# Designing a nanobody against a Lactobacillus helix-turn-helix protein

The target is a DNA-binding helix-turn-helix protein from Lactobacillus.

Target sequence: MKTETETEKMLDELTKDDPKLKEYAEQYSRQLDASVAVTKLRKKEGLSQQDLADKVNVSKSTIARIENGTMNPTLKMLDKIGMAVGKHLLISYN

Starting nanobody: QVQLQESGGGLVQPGGSLRLSCAASGSIDNIFYMGWYRQAPGKQREPVAISNGGGIAFYAEPVKGRFTISRDNAQNKVYLQMNSLKPEDTAVYYCWLDSADDVDPSWGQGTQVTVSS

Modelled complex:
């Protein structure tokens, strides 16, 4: 597990003079929660990315893009991924 | 495990150009950032440029306008085009990636860039 502090520190330094880029970096960081969640679910089930893609009926590249943060999955897609492995999506604010 | 291999460093005159390349190989599921940092003798490591998976780039102020980062996501490669090089750019340049895996960030072995007048 990488520390959010090290990555956050680097991004803060690189965006300190560009408020719009800083906002984008913060948004990207928030959408990585879904990426991590999908990766953890897949690994807990002992599945490769191709295995999960087959179960969800999407391409391997779709799973890969969700997991690396380049695709922001819809709630419908996240629910579909969960159902493919017998799990229900729960959403909470903390 | 991930291996990072840098290439493209060398000796260049002020005003010259170099292109650094780095290839990531091995098994990594979530590469969120790839990029470069550098360390000059007697100084702390500093970030140079970082790119996310969508091609959005973040640059340190001293290199803005002179350096360009790019990624090839299909091959897990990152490049750093360095133009208008100055003696203060002299450093060891390290490839770096940040992923969701529970290991520390992956770092390359470094490639020396020397800009001498």
């Amino acid at each position: 597990m990488k520390t959010e502090t090290e990555t956050e520190k680097m991004l803060d330094e690189l965006t300190k003079d560009d408020p719009k880029l800083k906002e984008y970096a913060e948004q990207y960081s928030r959408q990585l929660d879904a990426s991590v969640a999908v990766t953890k679910l897949r690994k807990k089930e002992g599945l490769s990315q191709q295995d999960l893609a087959d179960k969800v009926n999407v391409s391997k590249s779709t799973i890969a893009r969700i997991e690396n943060g380049t695709m922001n999955p819809t709630l419908k897609m996240l629910d579909k991924i969960g159902m493919a492995v017998g799990k229900h999506l729960l959403i909470s604010y903390n | 495990q991930v291996q990072l291999q840098e290439s493209g460093g060398g000796l260049v005159q002020p005003g010259g150009s170099l292109r650094l390349s780095c290839a990531a190989s091995g098994s990594i599921d979530n590469i969120f950032y790839m990029g470069w940092y550098r360390q000059a003798p007697g100084k702390q490591r500093e970030p140079v440029a970082i790119s996310n998976g969508g091609g959005i780039a973040f640059y340190a102020e001293p290199v803005k306008g002179r350096f360009t980062i790019s990624r090839d996501n299909a091959q897990n490669k990152v490049y750093l085009q360095m133009n208008s090089l100055k003696p203060e750019d002299t450093a060891v340049y390290y490839c770096w990636l940040d992923s969701a895996d529970d290991v520390d960030p992956s770092w390359g072995q470094g490639t020396q860039v020397t800009v001498s007048s």

Every structure and binding outcome here is a computer prediction, not a measurement.

## CDR1 and its neighbouring loops

Problem: How would you describe the impact of the nanobody mutations Asn52→Asp + Tyr59→Leu on predicted binding?

Solution: Negligible, most likely. In CDR2, Asp52 keeps the hydrogen bond to target Tyr24 and still rests against target Tyr28, while position 59 only grazes target Leu14 either way. Aspartate and asparagine have nearly the same shape, which may explain the tolerance. The parent sequence, meaning the best design so far, changes only when a candidate improves on it.

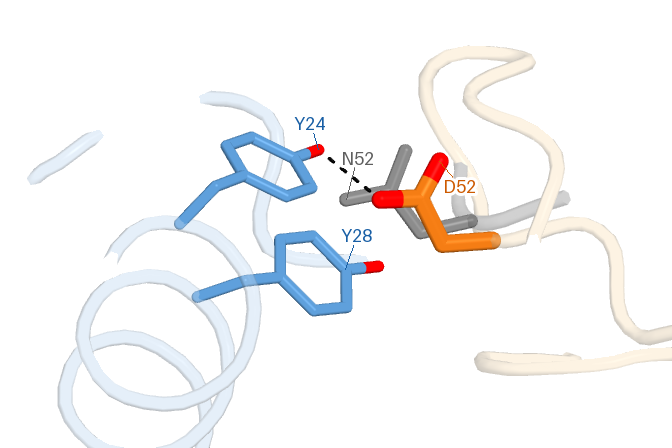
Asn52→Asp beside target Tyr24 and Tyr28, with the old side chain gray, the new one orange and target residues blue. Only one of the repeated predictions is pictured each time, with dashes for its possible hydrogen bonds; some don't hold up in repeat predictions, and the text doesn't count them.

Problem: Is Phe32→Thr an upgrade?

Solution: No, a predicted downgrade. This CDR1 phenylalanine lies against target Leu32, Ser35, Val36 and Asn68, whereas the smaller, more polar threonine misses Ser35 and Val36. Other links go too, including the salt bridge from binder Asp29 to target Lys43 and the hydrogen bond from binder Asn52 to target Tyr24, so the cost may be spread across the interface.

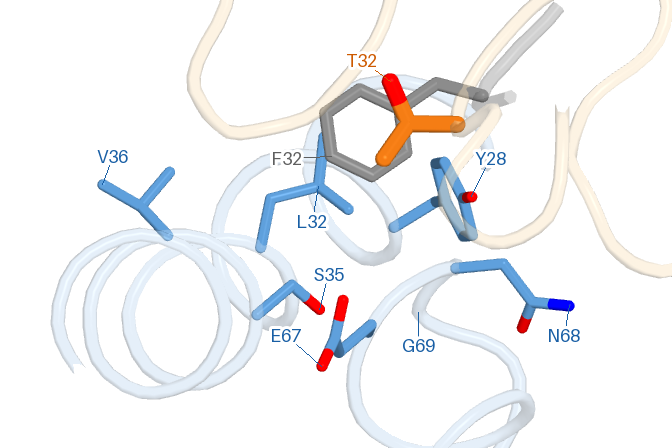
Phe32→Thr near target Leu32, Ser35, Val36 and Asn68.

Problem: What's the binding outcome of Asp29→Trp + Tyr33→Pro?

Solution: A predicted reduction. In the parent's CDR1, Asp29 forms salt bridges with target Arg42 and Lys43, and Tyr33 sits against target Thr7, Leu11 and Tyr28. The candidate cannot be placed reliably, so its contacts are unknown. Losing the charge, losing the aromatic ring or constraining the backbone with proline could each contribute.

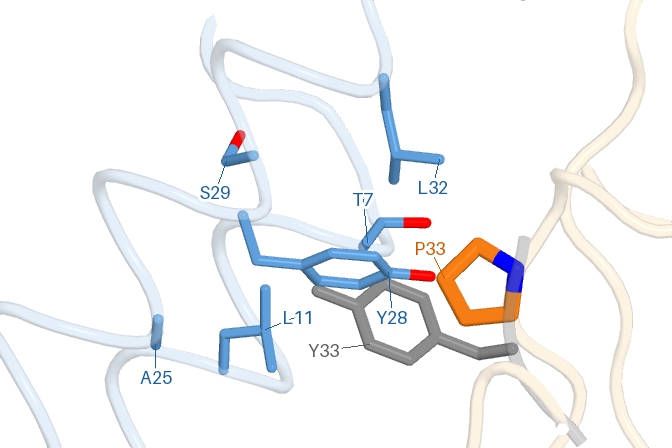
Tyr33→Pro near target Thr7, Leu11 and Tyr28.

Problem: Is binding lost with Asp98→Tyr?

Solution: No, it's predicted to be preserved. Asp98 in CDR3 hydrogen-bonds to target Thr7, which tyrosine only brushes. Binder Asn30 also loses its bond to the backbone of target Glu67. Neither bond seems essential here, but with nothing gained, the parent sequence stands.

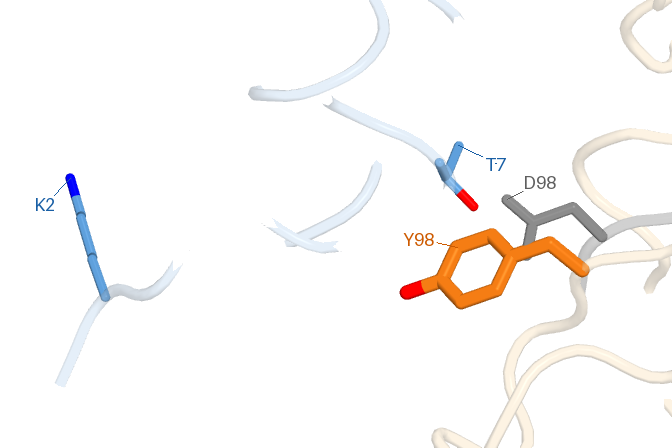
Asp98→Tyr with target Lys2 and Thr7.

Problem: In which direction does Asp29→Ser + Tyr33→Leu shift affinity for the target?

Solution: Downward; predicted affinity drops sharply, and no dependable binding pose emerges. Serine lacks the charge that pairs with target Arg42 and Lys43. Leucine is hydrophobic, but may be a poor substitute for a flat ring against target Leu11 and Tyr28. Because both positions change together, neither can be blamed alone.

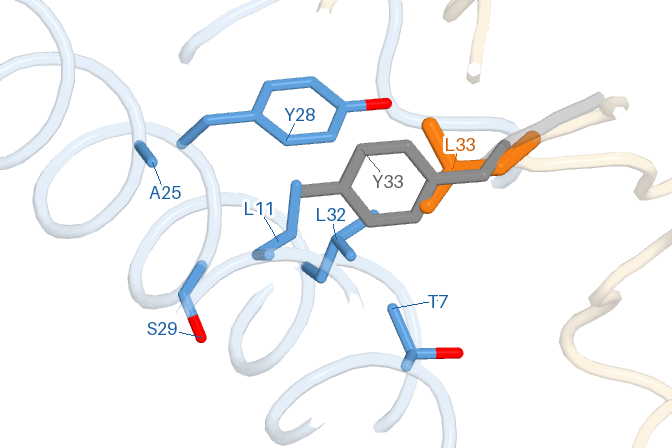
Tyr33→Leu near target Thr7, Leu11 and Tyr28.

Problem: What impact does Gly54→Ser have on binding?

Solution: A negligible one, by prediction. Gly54 in CDR2 only skims target Thr70, and serine finds no lasting contact. A small polar side chain seems to add nothing here, and the parent keeps its glycine.

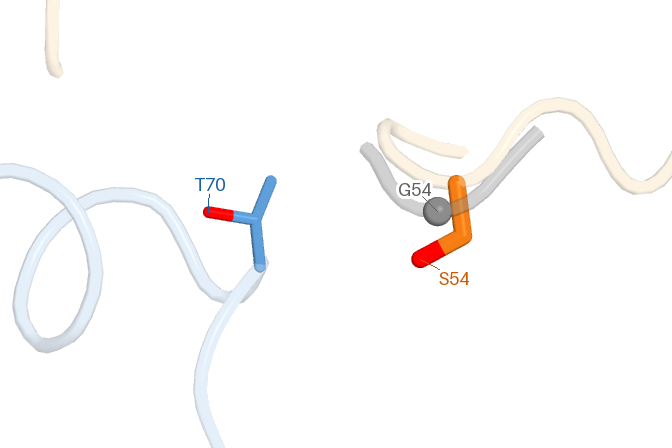
Gly54→Ser with target Thr70.

Problem: Is Asn52→Val an upgrade?

Solution: No, it's modelled as a downgrade, with an uncertain pose. Valine's side chain cannot make the hydrogen bond that asparagine offers target Tyr24. Since aspartate keeps that bond and is tolerated, position 52 probably needs a polar group.

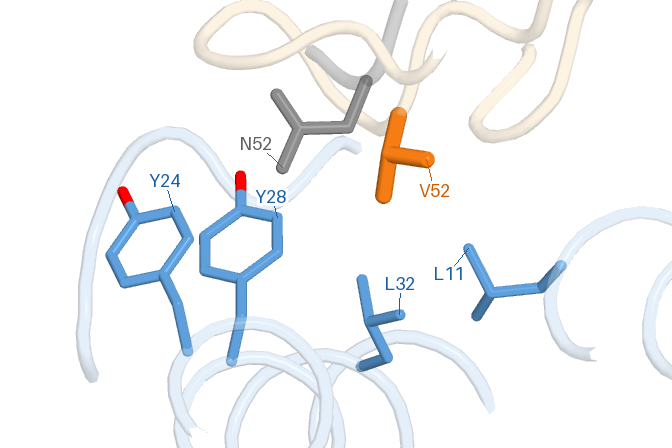
Asn52→Val near target Tyr24 and Tyr28.

## CDR3 and the helix around target Thr7

Problem: What's the binding outcome of Asp98→Asn?

Solution: A predicted improvement, and Asn98 joins the parent sequence. The hydrogen bond to target Thr7 survives, while two backbone-involving bonds made by CDR1 disappear, so the contacts alone don't explain the gain. Perhaps a neutral amide suits this glutamate-rich stretch of the target better than another negative charge. Tyrosine also removes the charge but gives up the bond, which could be why it only breaks even.

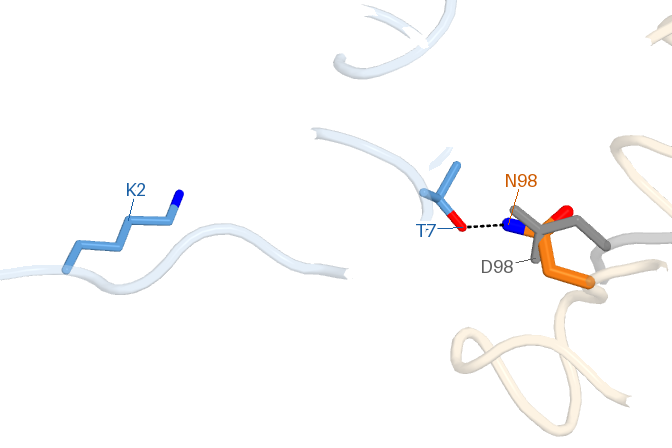
Asp98→Asn with target Lys2 and Thr7.

Problem: Is binding lost with Phe58→Tyr + Asn98→Asp?

Solution: Yes, predicted binding declines. Phe58 in CDR2 occupies a largely hydrophobic patch formed by target Leu11, Leu14, Thr15, Leu21, Tyr24 and Ala25. Tyrosine stays there, but target Tyr24 loses its contacts with binder positions 52, 56 and 58. Asp98 still bonds to target Thr7, yet it undoes the previous mutation, so the tyrosine's share of the decline is unclear.

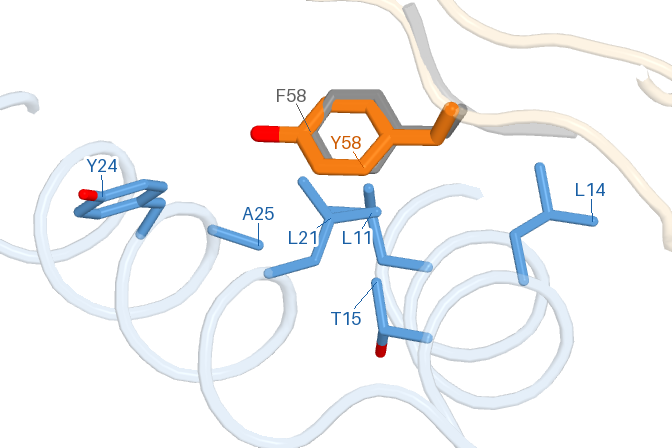
Phe58→Tyr among target Leu11, Leu14, Leu21 and Tyr24.

Problem: Which way does Trp96→Leu + Asp101→Gln shift affinity?

Solution: Neither way; computed affinity is about unchanged, and neither mutation is kept. Leucine takes over tryptophan's contact with target Met10, suggesting that a smaller hydrophobic residue can serve. Gln101 gives up the salt bridge to target Lys43, a loss possibly offset by the return of CDR1 hydrogen bonds to target Tyr28 and Glu67.

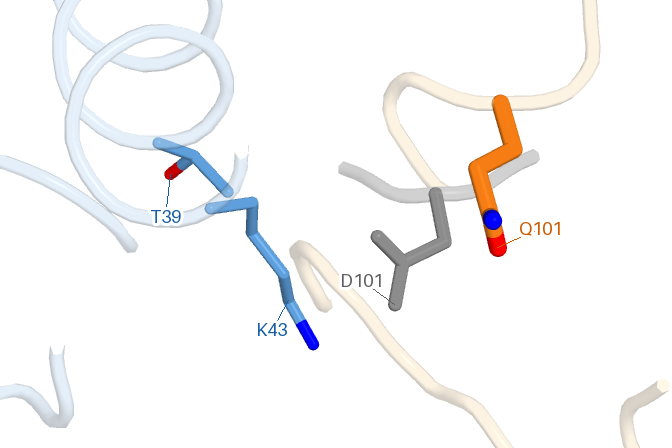
Asp101→Gln with target Thr39 and Lys43.

## The surface around target Tyr24 and Tyr28

Problem: How would you describe the impact of Ile56→Gly + Phe58→Tyr on predicted binding?

Solution: Negative, most likely. Ile56 in CDR2 leans on target Tyr24, and glycine has no side chain to do the same. Tyr58 touches the same target residues as phenylalanine, though its hydroxyl may be costly to bury among leucines. New hydrogen bonds to target Tyr28 and Ser29 apparently don't compensate.

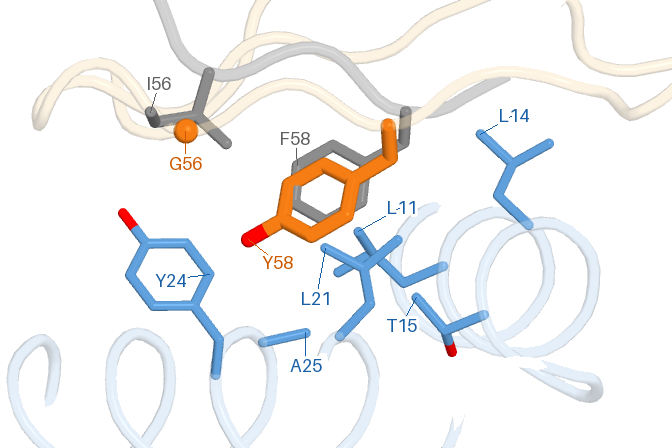
Ile56→Gly + Phe58→Tyr near target Leu14, Leu21 and Tyr24.

Problem: Is Gly54→Phe + Tyr59→Ile an upgrade?

Solution: Yes, a predicted upgrade, and both mutations enter the parent sequence. Phe54 settles against target Tyr28 and Thr70, covering surface that glycine and serine leave unused. Ile59, like the tyrosine before it, hardly reaches target Leu14. The new ring is the likelier source of the gain, although no candidate tests it alone.

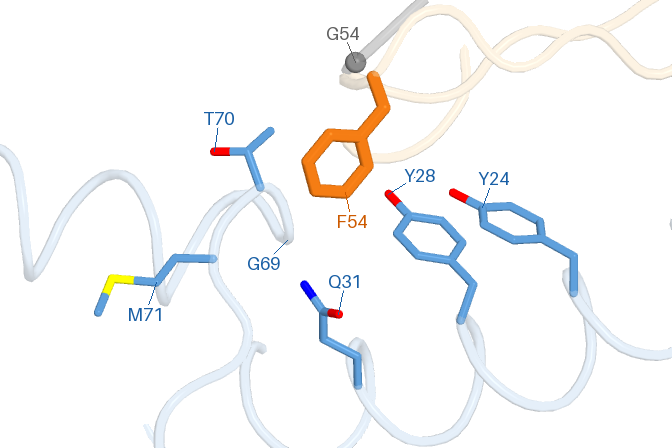
Gly54→Phe near target Tyr28 and Thr70.

Problem: What's the binding outcome of Tyr33→Thr + Trp96→Asn?

Solution: A large predicted reduction, with no trustworthy pose. Small polar residues replace the rings that cover target Thr7, Leu11 and Tyr28 from position 33, and target Met10 from position 96. Lost hydrophobic packing is a plausible cause. Every candidate lacking Tyr33 has fared worse, though always with a second mutation present.

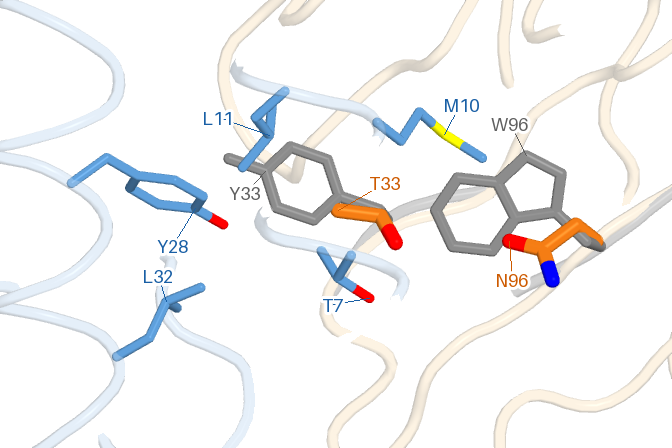
Tyr33→Thr + Trp96→Asn laid onto the parent's pose, near target Thr7, Met10, Leu11 and Tyr28.

Problem: Is binding lost with Ile56→Gly + Phe58→Tyr, now that the parent carries Phe54 and Ile59?

Solution: Yes, modelled binding declines steeply. Glycine again all but lets go of target Tyr24, while Tyr58 remains in the hydrophobic patch. Binder Trp96 picks up contact with target Thr7, but binder Asn30 loses a hydrogen bond to target Gln49. The added ring at position 54 evidently does not rescue this pair.

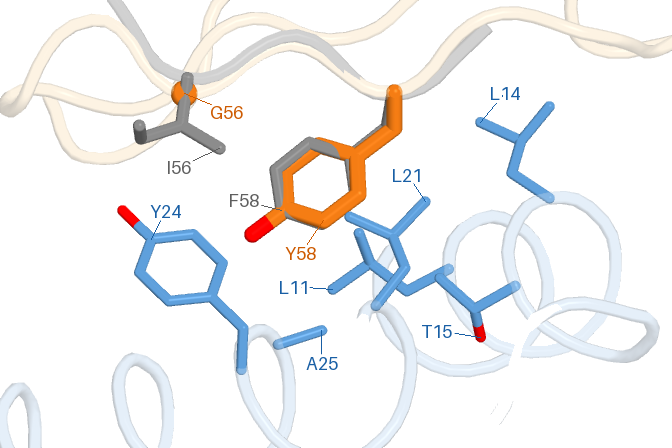
Ile56→Gly + Phe58→Tyr with target Leu11, Leu21, Tyr24 and Ala25.

Problem: In which direction does Asn52→Trp + Ile56→Met shift affinity?

Solution: Downward; affinity is expected to fall a long way. Trp52 touches target Leu11, Ala25 and Tyr28, and Met56 reaches target Tyr28 as well as Tyr24. However, target Tyr24 loses both its hydrogen bond from position 52 and its contact with binder Phe58, and binder Asn30 loses bonds to target Gln49 and Glu67. The extra bulk probably disturbs a good fit, even as it creates contacts.

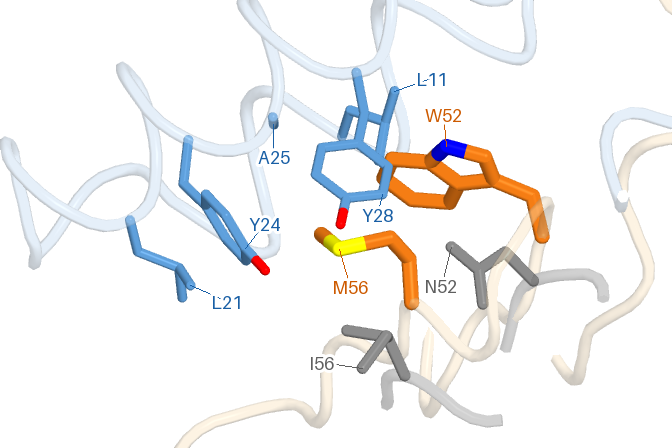
Asn52→Trp + Ile56→Met near target Leu11, Tyr24, Ala25 and Tyr28.

Problem: What impact does Phe58→Asn + Pro105→Glu have on predicted binding?

Solution: Strongly negative, most likely. Asn58 gains a hydrogen bond to target Thr15 but abandons target Leu14, Leu21, Tyr24 and Ala25. In CDR3, Glu105 loses proline's contact with target Glu6, whose like charge may repel it. The whole pose shifts, and the new polar contacts seem a poor trade for the lost packing.

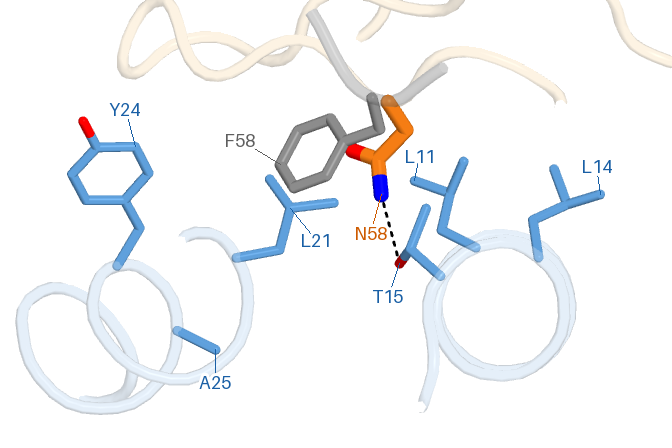
Phe58→Asn among target Leu11, Leu14, Thr15, Leu21 and Tyr24.

## From target Thr70 across to Met10

Problem: Is Phe32→Val + Gly53→Ile an upgrade?

Solution: Yes, a computed upgrade, and both mutations are carried forward. Val32 gives up target Ser35 and Val36 but nestles against target Tyr28, Leu32 and Asn68. Ile53 presses on target Asn68 and Thr70, where glycine offered almost nothing. Binder Asp29 also gains a salt bridge to target Lys60, although binder Asn30 loses hydrogen bonds.

Threonine is about valine's size yet fared worse at position 32. Valine's greater hydrophobicity, the help of Ile53 or the changed parent could each account for the difference.

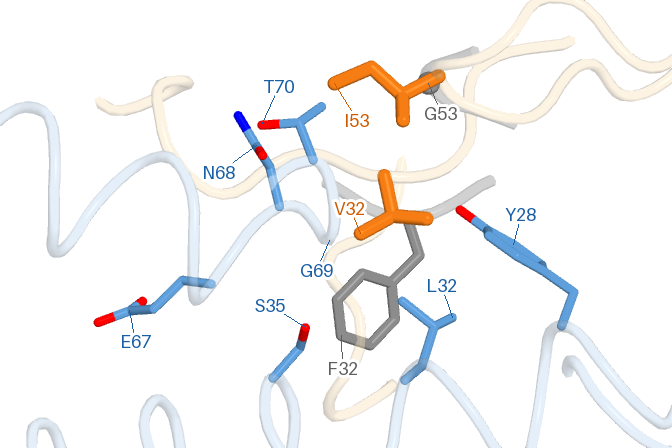
Phe32→Val + Gly53→Ile near target Tyr28, Leu32, Asn68 and Thr70.

Problem: What's the binding outcome of Ile50→Pro?

Solution: A large predicted reduction, so Ile50 stays. This CDR2 residue rests on target Met10, and the proline candidate has no clear pose. Proline lacks a backbone NH and fits poorly in most beta strands, so it may distort the nanobody itself as well as this contact.

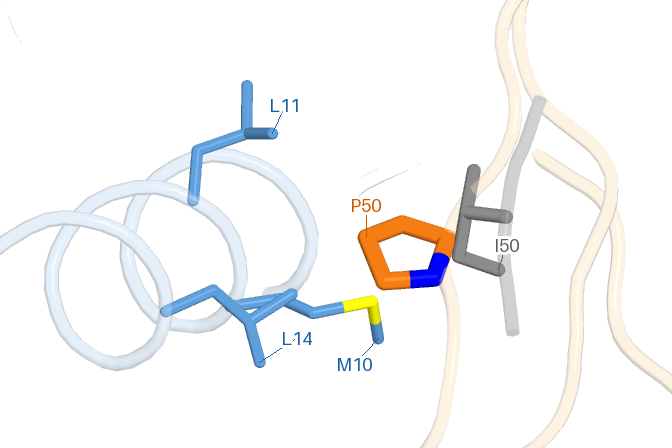
Ile50→Pro near target Met10, Leu11 and Leu14.

## The whole interface

The best design overall carries Phe32→Val + Gly53→Ile + Gly54→Phe + Tyr59→Ile + Asp98→Asn. It is predicted to bind far better than the starting nanobody, with moderate confidence in the modelled interface.

Final sequence: QVQLQESGGGLVQPGGSLRLSCAASGSIDNIVYMGWYRQAPGKQREPVAISNIFGIAFIAEPVKGRFTISRDNAQNKVYLQMNSLKPEDTAVYYCWLNSADDVDPSWGQGTQVTVSS

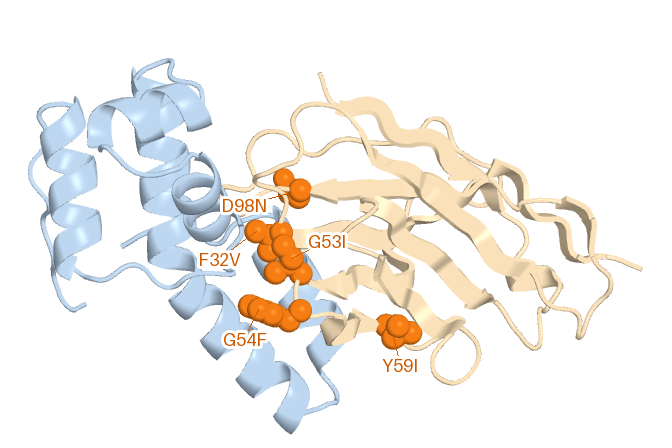
The final complex, with the target pale blue, the binder pale orange and side chains that differ from the start as orange spheres.

The predictions favor a binder that covers the target's helical face from Met10 to Leu32 with aromatic and hydrophobic side chains. On the nanobody, that means Phe58 in the leucine-rich patch, Tyr33 against target Leu11 and Tyr28, Ile56 against target Tyr24, and Ile50 and a hydrophobic residue at 96 against target Met10. They also favor extending the packing toward target Asn68 and Thr70 with Val32, Ile53 and Phe54, though each arrived as half of a pair.

Two binder positions appear to prefer compact hydrogen-bonding groups: asparagine or aspartate at 52 for target Tyr24, and neutral asparagine at 98 for target Thr7. In the final model, binder Asp102 adds hydrogen bonds along target Thr5 to Thr7. Binder Asp29 and Asp101 pair with target Lys60 and Lys43 respectively, although the latter bridge looks dispensable.

The predictions argue against proline at 50, valine at 52 and threonine at 32. On the less direct evidence of paired mutations, they also discourage replacing Tyr33, crowding position 52, trimming Ile56 to glycine, or bringing a polar group into the hydrophobic patch at 58.